Designing an antibody Fv against a gamma-butyrobetaine hydroxylase-like domain

The target was a gamma-butyrobetaine hydroxylase-like N-terminal domain-containing protein from Planctomycetia, and the sequence used may represent just one domain of it.

Target sequence: MDAPKSIEASRDDRELRITWNDGHQSAYGFKYLREQCQCAQCVDEITGELLLDPDSVPTDIQINDAKLVGNYALKIIWSNGHDTGLYTWIRLRELCHSSTGQQPPTGTDD

The site combined an exposed loop, a patch of strands and turns, and one face of a helix. The binder was an antibody Fv, made of the variable domains VH and VL.

Starting design: VH: QVQLQQSGAELVKPGASVKISCKASGYPFDFFLLNWVKQRPGKGLEWIGQILPGSGYTNYNGKFKGKATLTADKSSSTAYMQFSSLTSEDSAVYFCARFPLPGVPSKSYWGQGTTLTVSS VL: DIQMTQTTSSLSASLGDRVSISCRASQDIEKYLNWYQQKPDGTVKLLIHYASKLYSGVPSRFSGSGFGTDYSLTITNLEQEDIATYFCQQAILQPLTFGAGTKLEIK

Folding the sequences together gives this model.
Amino acid sequence: MDAPKSIEASRDDRELRITWNDGHQSAYGFKYLREQCQCAQCVDEITGELLLDPDSVPTDIQINDAKLVGNYALKIIWSNGHDTGLYTWIRLRELCHSSTGQQPPTGTDD
Amino acid sequence: QVQLQQSGAELVKPGASVKISCKASGYPFDFFLLNWVKQRPGKGLEWIGQILPGSGYTNYNGKFKGKATLTADKSSSTAYMQFSSLTSEDSAVYFCARFPLPGVPSKSYWGQGTTLTVSS
Amino acid sequence: DIQMTQTTSSLSASLGDRVSISCRASQDIEKYLNWYQQKPDGTVKLLIHYASKLYSGVPSRFSGSGFGTDYSLTITNLEQEDIATYFCQQAILQPLTFGAGTKLEIK
Repeated sequence: MDAPKSIEASRDDRELRITWNDGHQSAYGFKYLREQCQCAQCVDEITGELLLDPDSVPTDIQINDAKLVGNYALKIIWSNGHDTGLYTWIRLRELCHSSTGQQPPTGTDD
Repeated sequence: QVQLQQSGAELVKPGASVKISCKASGYPFDFFLLNWVKQRPGKGLEWIGQILPGSGYTNYNGKFKGKATLTADKSSSTAYMQFSSLTSEDSAVYFCARFPLPGVPSKSYWGQGTTLTVSS
Repeated sequence: DIQMTQTTSSLSASLGDRVSISCRASQDIEKYLNWYQQKPDGTVKLLIHYASKLYSGVPSRFSGSGFGTDYSLTITNLEQEDIATYFCQQAILQPLTFGAGTKLEIK
């Protein structure tokens, strides 16, 4: 998964928009994207238990800062102070597929 | 206890194909990237690629694109790496591994390795 | 691609010694560097991530330092179980790349 062609954040729409090099376009609501964080504060990496309470994420959450990590990931600093949100391009592409209800042929569930 | 259990050693002829497995237990297989690494004696370690088992999406090192194919079976928590058109240069130990995420706290685990010998 | 260079291929030291293993990247990797230990039986374990962060369960006699292109792994009070090959790996650009390794021998 190559780096996206473009990444745009809309404060008014509260969504992150990505245009991929194959022409696919994806949009992620900020609250949804925050809820999908896989860091050790949000998910128990051994048991898979969700440590994040989804109801604790404000519906009006914003992105305070976003930084590219090399050529394969995006780090997001959220308005509620969460700063370990790291999203690989491959994960973001999977999240788009899951959010649209489409599943890869390999039987992926989210 | 987390374990990445790889399939046993393989001895194959040039031109053949082989499929190496990596069975995960003790962590949520679907949610974390699984990497594959090649090690030849004296040549160090080479990253082959990675798979996100939840979606089956992959990234490859361009050197191995067309040579290696990565797949995953969520129901058995097993990842596979298949090689085609084997040559003696493919003789190596191959690892599956969960790498740490860059710059954030995260877990890392390695399989025991699978020795592949390609011999005429 | 980022080339990772470990100029010392093997290193011999005595029990209780302090050793340092160097790793150089062909460009700035912003501390996105991991250190791995491979035991003689082939098992591989993470020691250090993000240049200096000790992985859980790793003894405190291991430490990492560096920035930019120049990094090092330091082992103090060498023990018999430290006989291994040590690899650095950059984690900023795919394809991810490793150094060629430094084999540590005791005596």

All structures and outcomes here are model predictions, and experiments might show something different. Numbering runs sequentially along each chain rather than following an antibody scheme. Binder residues carry VH or VL, and residues without a prefix belong to the target.

At the outset, VH CDR-H1 and part of CDR-H3 met the loop around E45 and I46, while CDR-H2 lay against the helix at I90 and E94. The middle of CDR-H3 reached L86, and VL CDR-L3 met G70, N71 and Y72. Each candidate was made from, and compared with, the best design so far, called the incumbent.

The first candidate carried VH P28->Y + VH P105->S. The CDR-H1 proline had packed on I46 and G48, while the CDR-H3 proline only grazed A40 and E45. The modelled interface improved, and this became the incumbent. In a shifted pose, VH Y28 made a backbone-to-backbone hydrogen bond with I46 and packed on T47 and G48. VH S105 and the backbone of VH S106 bonded to E45, although VH R98 lost its salt bridge there. Replacing proline frees a backbone NH, which may have helped, but neither mutation was tested alone.

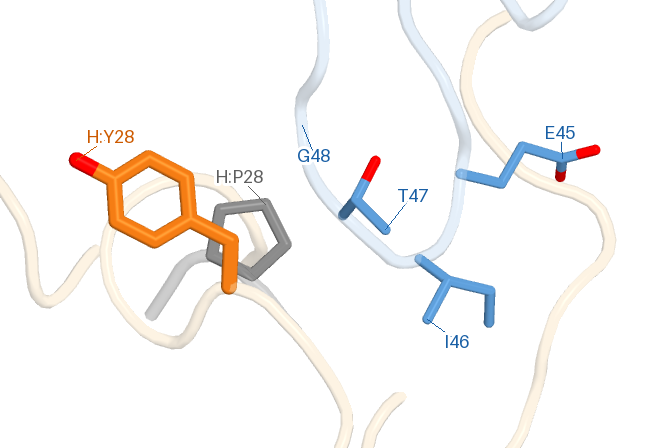
VH P28->Y beside E45, I46, T47 and G48, with the old side chain gray, the new one orange and target residues blue. The close-ups each come from a single predicted structure, whose polar contacts are dashed; only those that persist from model to model count as bonds in the text.

Next came VH G26->V + VH T58->R. The glycine had brushed I46, and the CDR-H2 threonine had a backbone-to-backbone hydrogen bond with M1. Here the modelled interface deteriorated. Valine added no firm contact, while arginine only skimmed I90 and the bond to M1 was gone. Both side chains apparently added bulk without finding a useful partner.

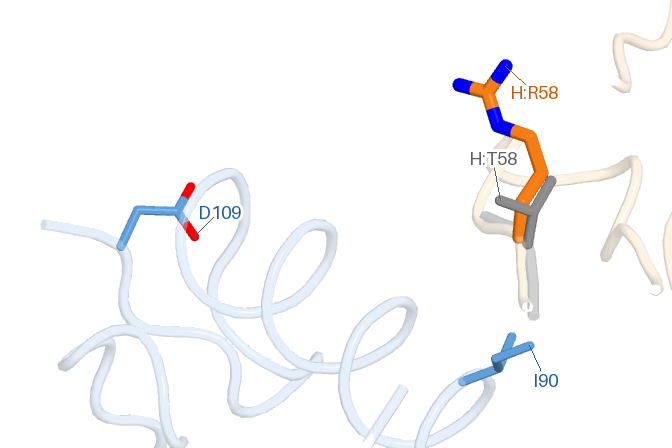
VH T58->R, shown with I90 and D109.

VH Y57->Q altered a CDR-H2 tyrosine that packed on I90, R93 and E94 and hydrogen-bonded to H97. The modelled interface deteriorated. Glutamine retained only the packing on I90, suggesting that a flexible amide could not cover the helix as the broad ring had.

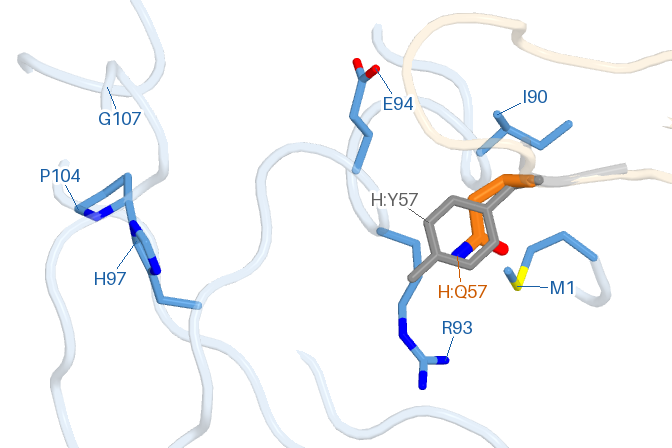
VH Y57->Q near I90, R93, E94 and H97.

In VH Y27->D + VH G103->R, the tyrosine had packed on I46, and the CDR-H3 glycine had lightly touched C39, A40, T84 and L86. A large deterioration of the modelled interface followed. Aspartate now lay against E45 and arginine against K75. Each mutation thus put a charge beside a like charge, a plausible cost that the restored VH R98 salt bridge did not offset.

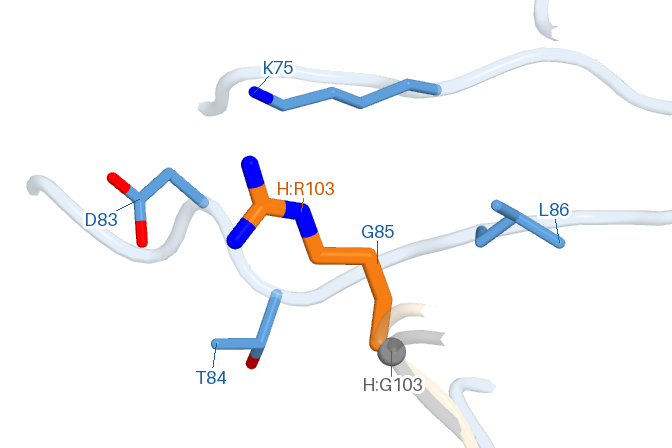
VH G103->R with K75, D83, T84, G85 and L86.

VH L101->D replaced a CDR-H3 leucine in loose contact with Y72, L86 and T88. The modelled interface deteriorated sharply. Aspartate found no stable contact, and VH V104 lost its packing on L86. Even a lightly touching leucine may matter when the alternative is a charge that must shed water beside a largely nonpolar patch.

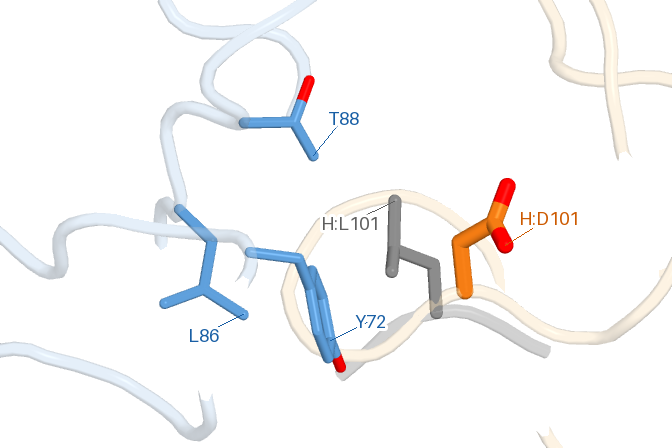
VH L101->D beside Y72, L86 and T88.

The candidate VH G54->Y + VH L101->K changed the same leucine, along with a CDR-H2 glycine that just reached E94. It produced a severe deterioration in the modelled interface. Tyrosine packed on E94 and lysine bonded to the backbone of Q38, but the backbone bonds from VH S55 to E94 and VH S106 to E45 disappeared. The result fitted a dislike of either charge at VH 101, though the tyrosine may have contributed.

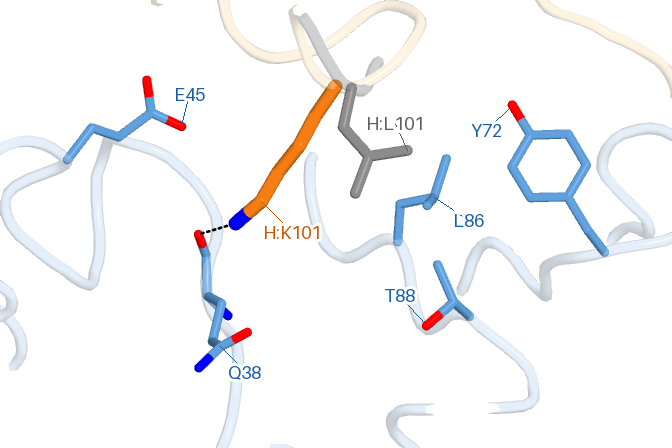
VH L101->K among Q38, E45, Y72, L86 and T88.

VH L52->F + VH S55->L enlarged neighbouring residues in CDR-H2. The leucine had packed on I90 and E94, and the serine had met E94 through packing and a backbone hydrogen bond. The modelled interface deteriorated. Phenylalanine reached the same partners as before, while the new leucine packed on E94 and H97 without the bond. Extra nonpolar bulk was probably a poor exchange for a polar contact with glutamate.

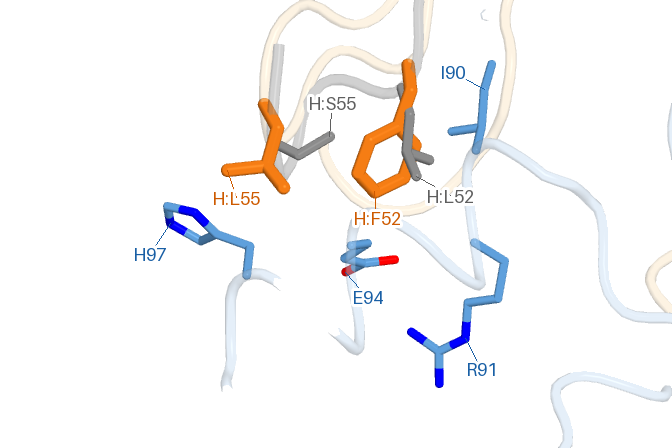
VH L52->F + VH S55->L against I90, R91, E94 and H97.

VH Y57->A cut the tyrosine spanning I90, R93, E94 and H97 back to a methyl group. This caused the modelled interface to deteriorate. Only I90 remained in contact, and VH S55 lost its backbone bond to E94. As with glutamine, the likely cause was reduced coverage of the helix.

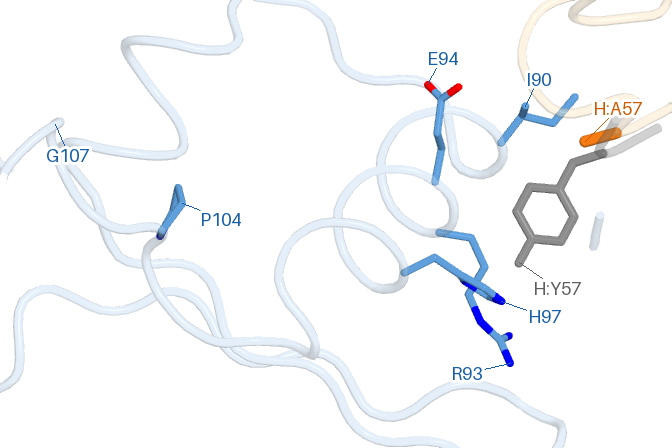
VH Y57->A with I90, R93, E94 and H97.

VH Y57->K + VL Q94->R paired a change at that tyrosine with one in CDR-L3, where glutamine packed on Y72 and bonded through its backbone to N71. The modelled interface deteriorated greatly. No reliable binding pose emerged, so new contacts could not be assigned, and the cost could not be divided between the mutations.

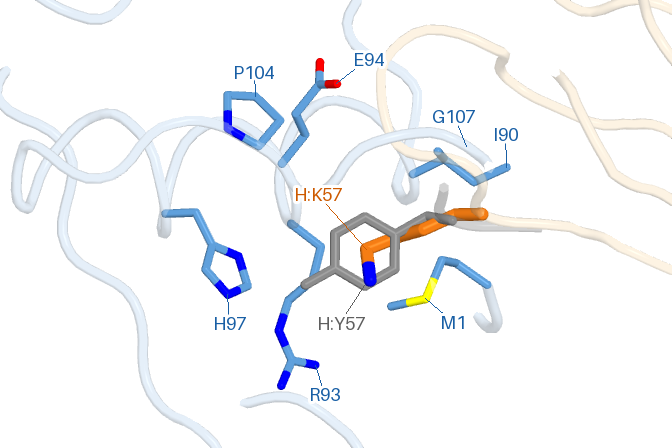
VH Y57->K, drawn with M1, I90, R93, E94 and H97.

VL Q94->D changed only the glutamine next to N71 and Y72. The deterioration of the modelled interface was large, and the pose was again too uncertain to read. A short, charged side chain may suit the space beside Y72 poorly, but there were no dependable contacts to confirm this.

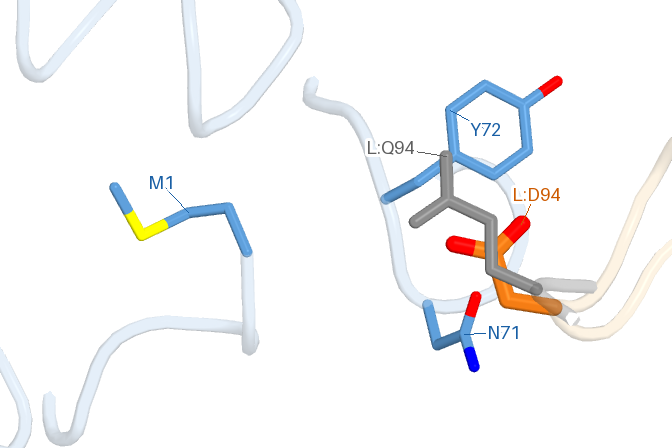
VL Q94->D, drawn with M1, N71 and Y72.

With VH N59->L, a CDR-H2 asparagine that packed on M1 and I90 gave way to a nonpolar residue of similar size. The modelled interface deteriorated. Leucine scarcely met either partner, and contacts around E45 and I46 rearranged. The flat amide perhaps fitted better than a branched hydrocarbon, even between hydrophobic neighbours.

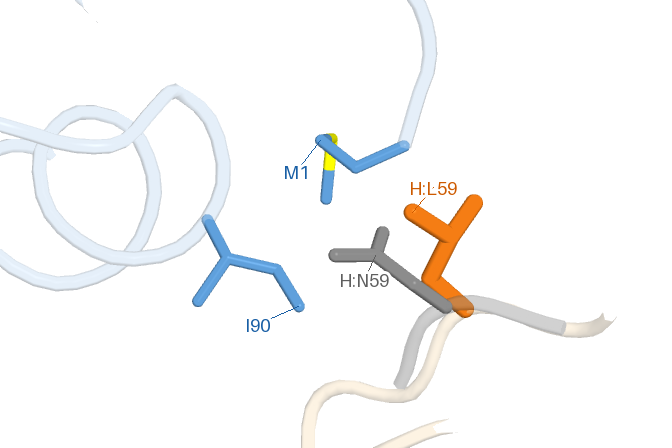
VH N59->L near M1 and I90.

VH K107->F + VL A91->L involved a CDR-H3 lysine lying on E45 and I46 and a CDR-L3 alanine whose backbone bonded to Y72. Together they made the modelled interface deteriorate. Both replacements kept those contacts, but CDR-H1 lost some packing on T47 and G48. Removing a positive charge near E45 may have hurt, although the contacts offered no clear explanation.

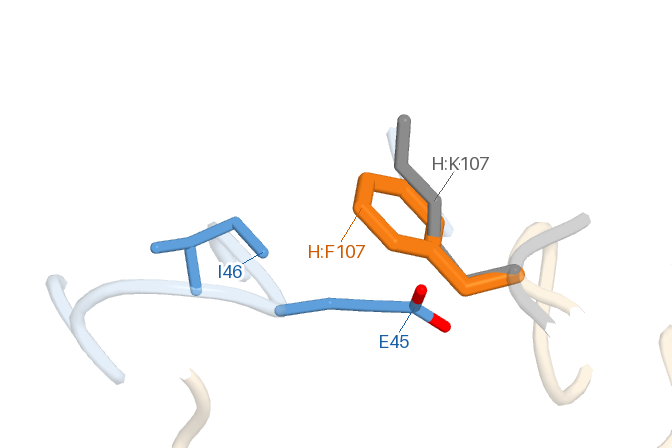
VH K107->F beside E45 and I46.

In VH F32->R + VL I92->W, the CDR-H1 phenylalanine had packed on E45, and the CDR-L3 isoleucine had skimmed V69 through Y72. The modelled interface was essentially unchanged, so the incumbent stayed. Arginine bonded to the backbone of Q38 and tryptophan packed on V69 and G70, while VH Y28 left T47 and VH S55 lost its backbone bond to E94. Gains and losses may have cancelled.

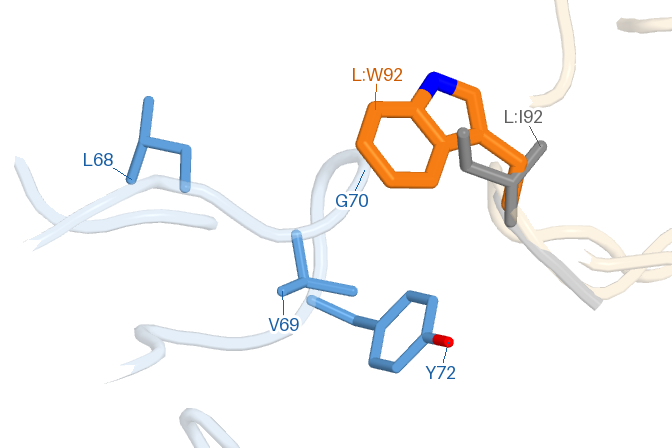
VL I92->W with L68, V69, G70 and Y72.

VH G103->Y returned to the glycine that hovered near C39, A40, T84 and L86. The modelled interface improved, and the mutation was carried forward. Tyrosine packed on K75, T84 and L86 and made a backbone-to-backbone hydrogen bond with A40. Its neutral ring probably filled available space, lying along the lysine without the repulsion expected of arginine.

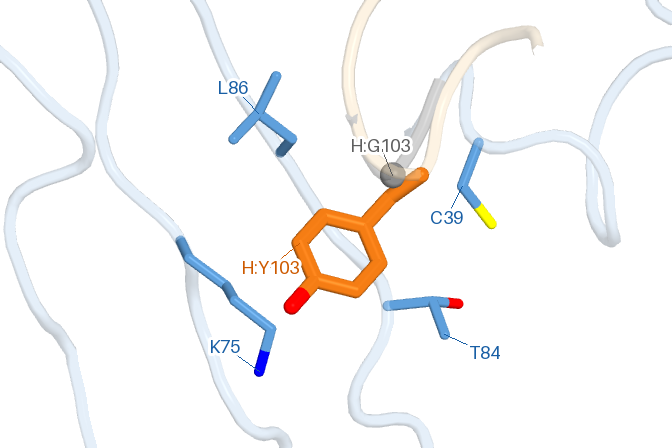
VH G103->Y among C39, K75, T84 and L86.

VH F31->T + VL L93->S exchanged hydrophobic residues for small polar ones. The CDR-H1 phenylalanine had packed on V43 and G48, and the CDR-L3 leucine on G70 and N71. An improvement in the modelled interface made this the new incumbent. Threonine only brushed Q38, serine hydrogen-bonded to N71, and VH Y57 lost its bond to H97. A hydroxyl plausibly suited N71 better than leucine had, but either mutation could have supplied the gain.

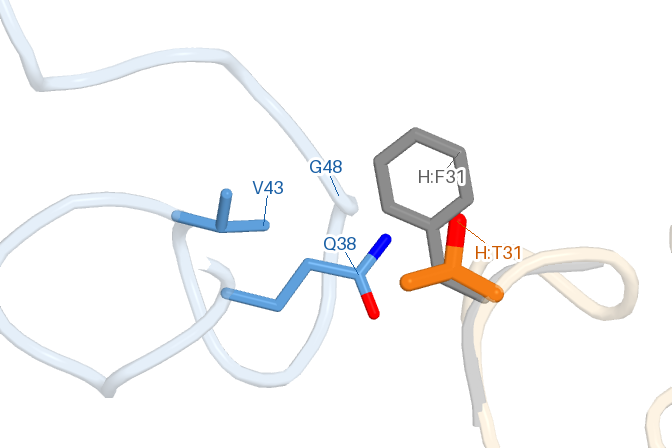
VH F31->T with Q38, V43 and G48.

VH Y103->G + VL Q94->F removed the ring on K75, T84 and L86 and replaced the glutamine at N71 and Y72. The modelled interface deteriorated. Phenylalanine preserved the glutamine's contacts, but glycine made only glancing ones, VH L101 lost its packing on L86, and VH S55 lost its bonds to E94. Given the earlier gain from tyrosine alone, its removal was the likelier cause.

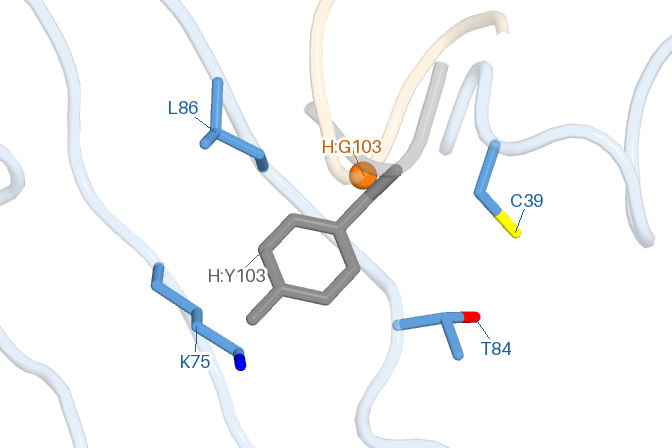
VH Y103->G near C39, K75, T84 and L86.

VH S106->L changed a CDR-H3 serine whose backbone bonded to E45. The modelled interface deteriorated. Leucine kept that bond and added packing on E45, so the contacts did not explain the result. One possibility is that a hydrophobic side chain shielded the carboxylate from water.

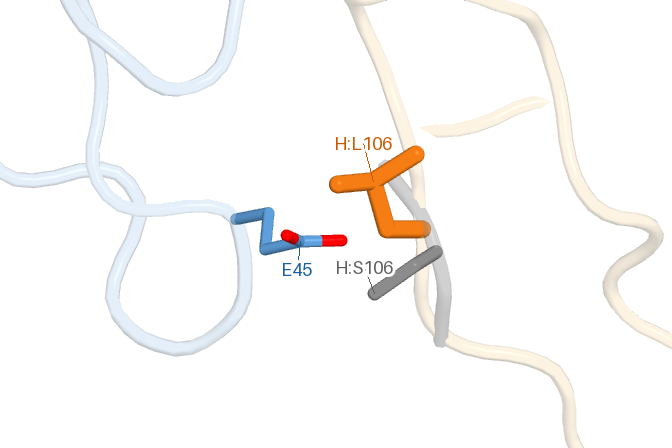
VH S106->L beside E45.

The best design overall carried VH P28->Y + VH F31->T + VH G103->Y + VH P105->S + VL L93->S. Its modelled interface was greatly improved over the start and was predicted with confidence.

Final design: VH: QVQLQQSGAELVKPGASVKISCKASGYYFDTFLLNWVKQRPGKGLEWIGQILPGSGYTNYNGKFKGKATLTADKSSSTAYMQFSSLTSEDSAVYFCARFPLPYVSSKSYWGQGTTLTVSS VL: DIQMTQTTSSLSASLGDRVSISCRASQDIEKYLNWYQQKPDGTVKLLIHYASKLYSGVPSRFSGSGFGTDYSLTITNLEQEDIATYFCQQAISQPLTFGAGTKLEIK

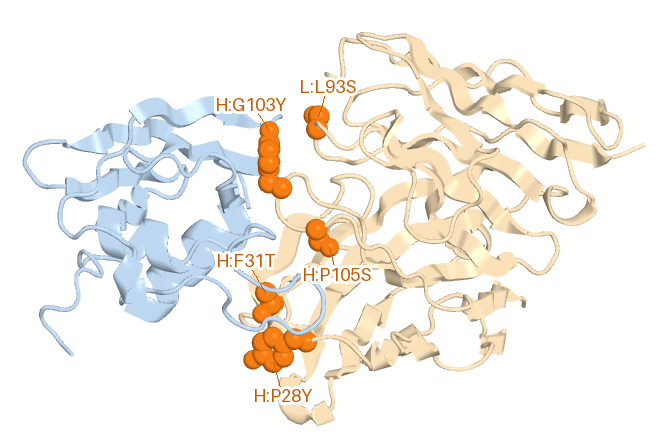
The whole final complex, with the target pale blue, the binder pale orange and side chains that differ from the start as orange spheres.

For this target, the predictions favor aromatic coverage at VH 103, over K75, T84 and L86, and at VH 57, across the helix from I90 to H97. Both preferences rest on single mutations. They also favor leucine at VH 101 beside Y72, L86 and T88, asparagine at VH 59 near M1, and glutamine at VL 94 beside Y72.

Around the E45 loop, the favored arrangement has tyrosines at VH 27 and VH 28, serines at VH 105 and VH 106, and lysine at VH 107. Small polar residues also appear at VH 31, at VH 55 facing E94 and at VL 93 facing N71. Apart from VH 106, the evidence for these positions comes from paired mutations and is less certain.

The predictions argue against charge at VH 101, aspartate at VL 94, like charges beside E45 or K75, and added hydrophobic bulk where a serine already meets a glutamate. They favor filling open space with a chemically suitable side chain while preserving the surrounding hydrogen bonds.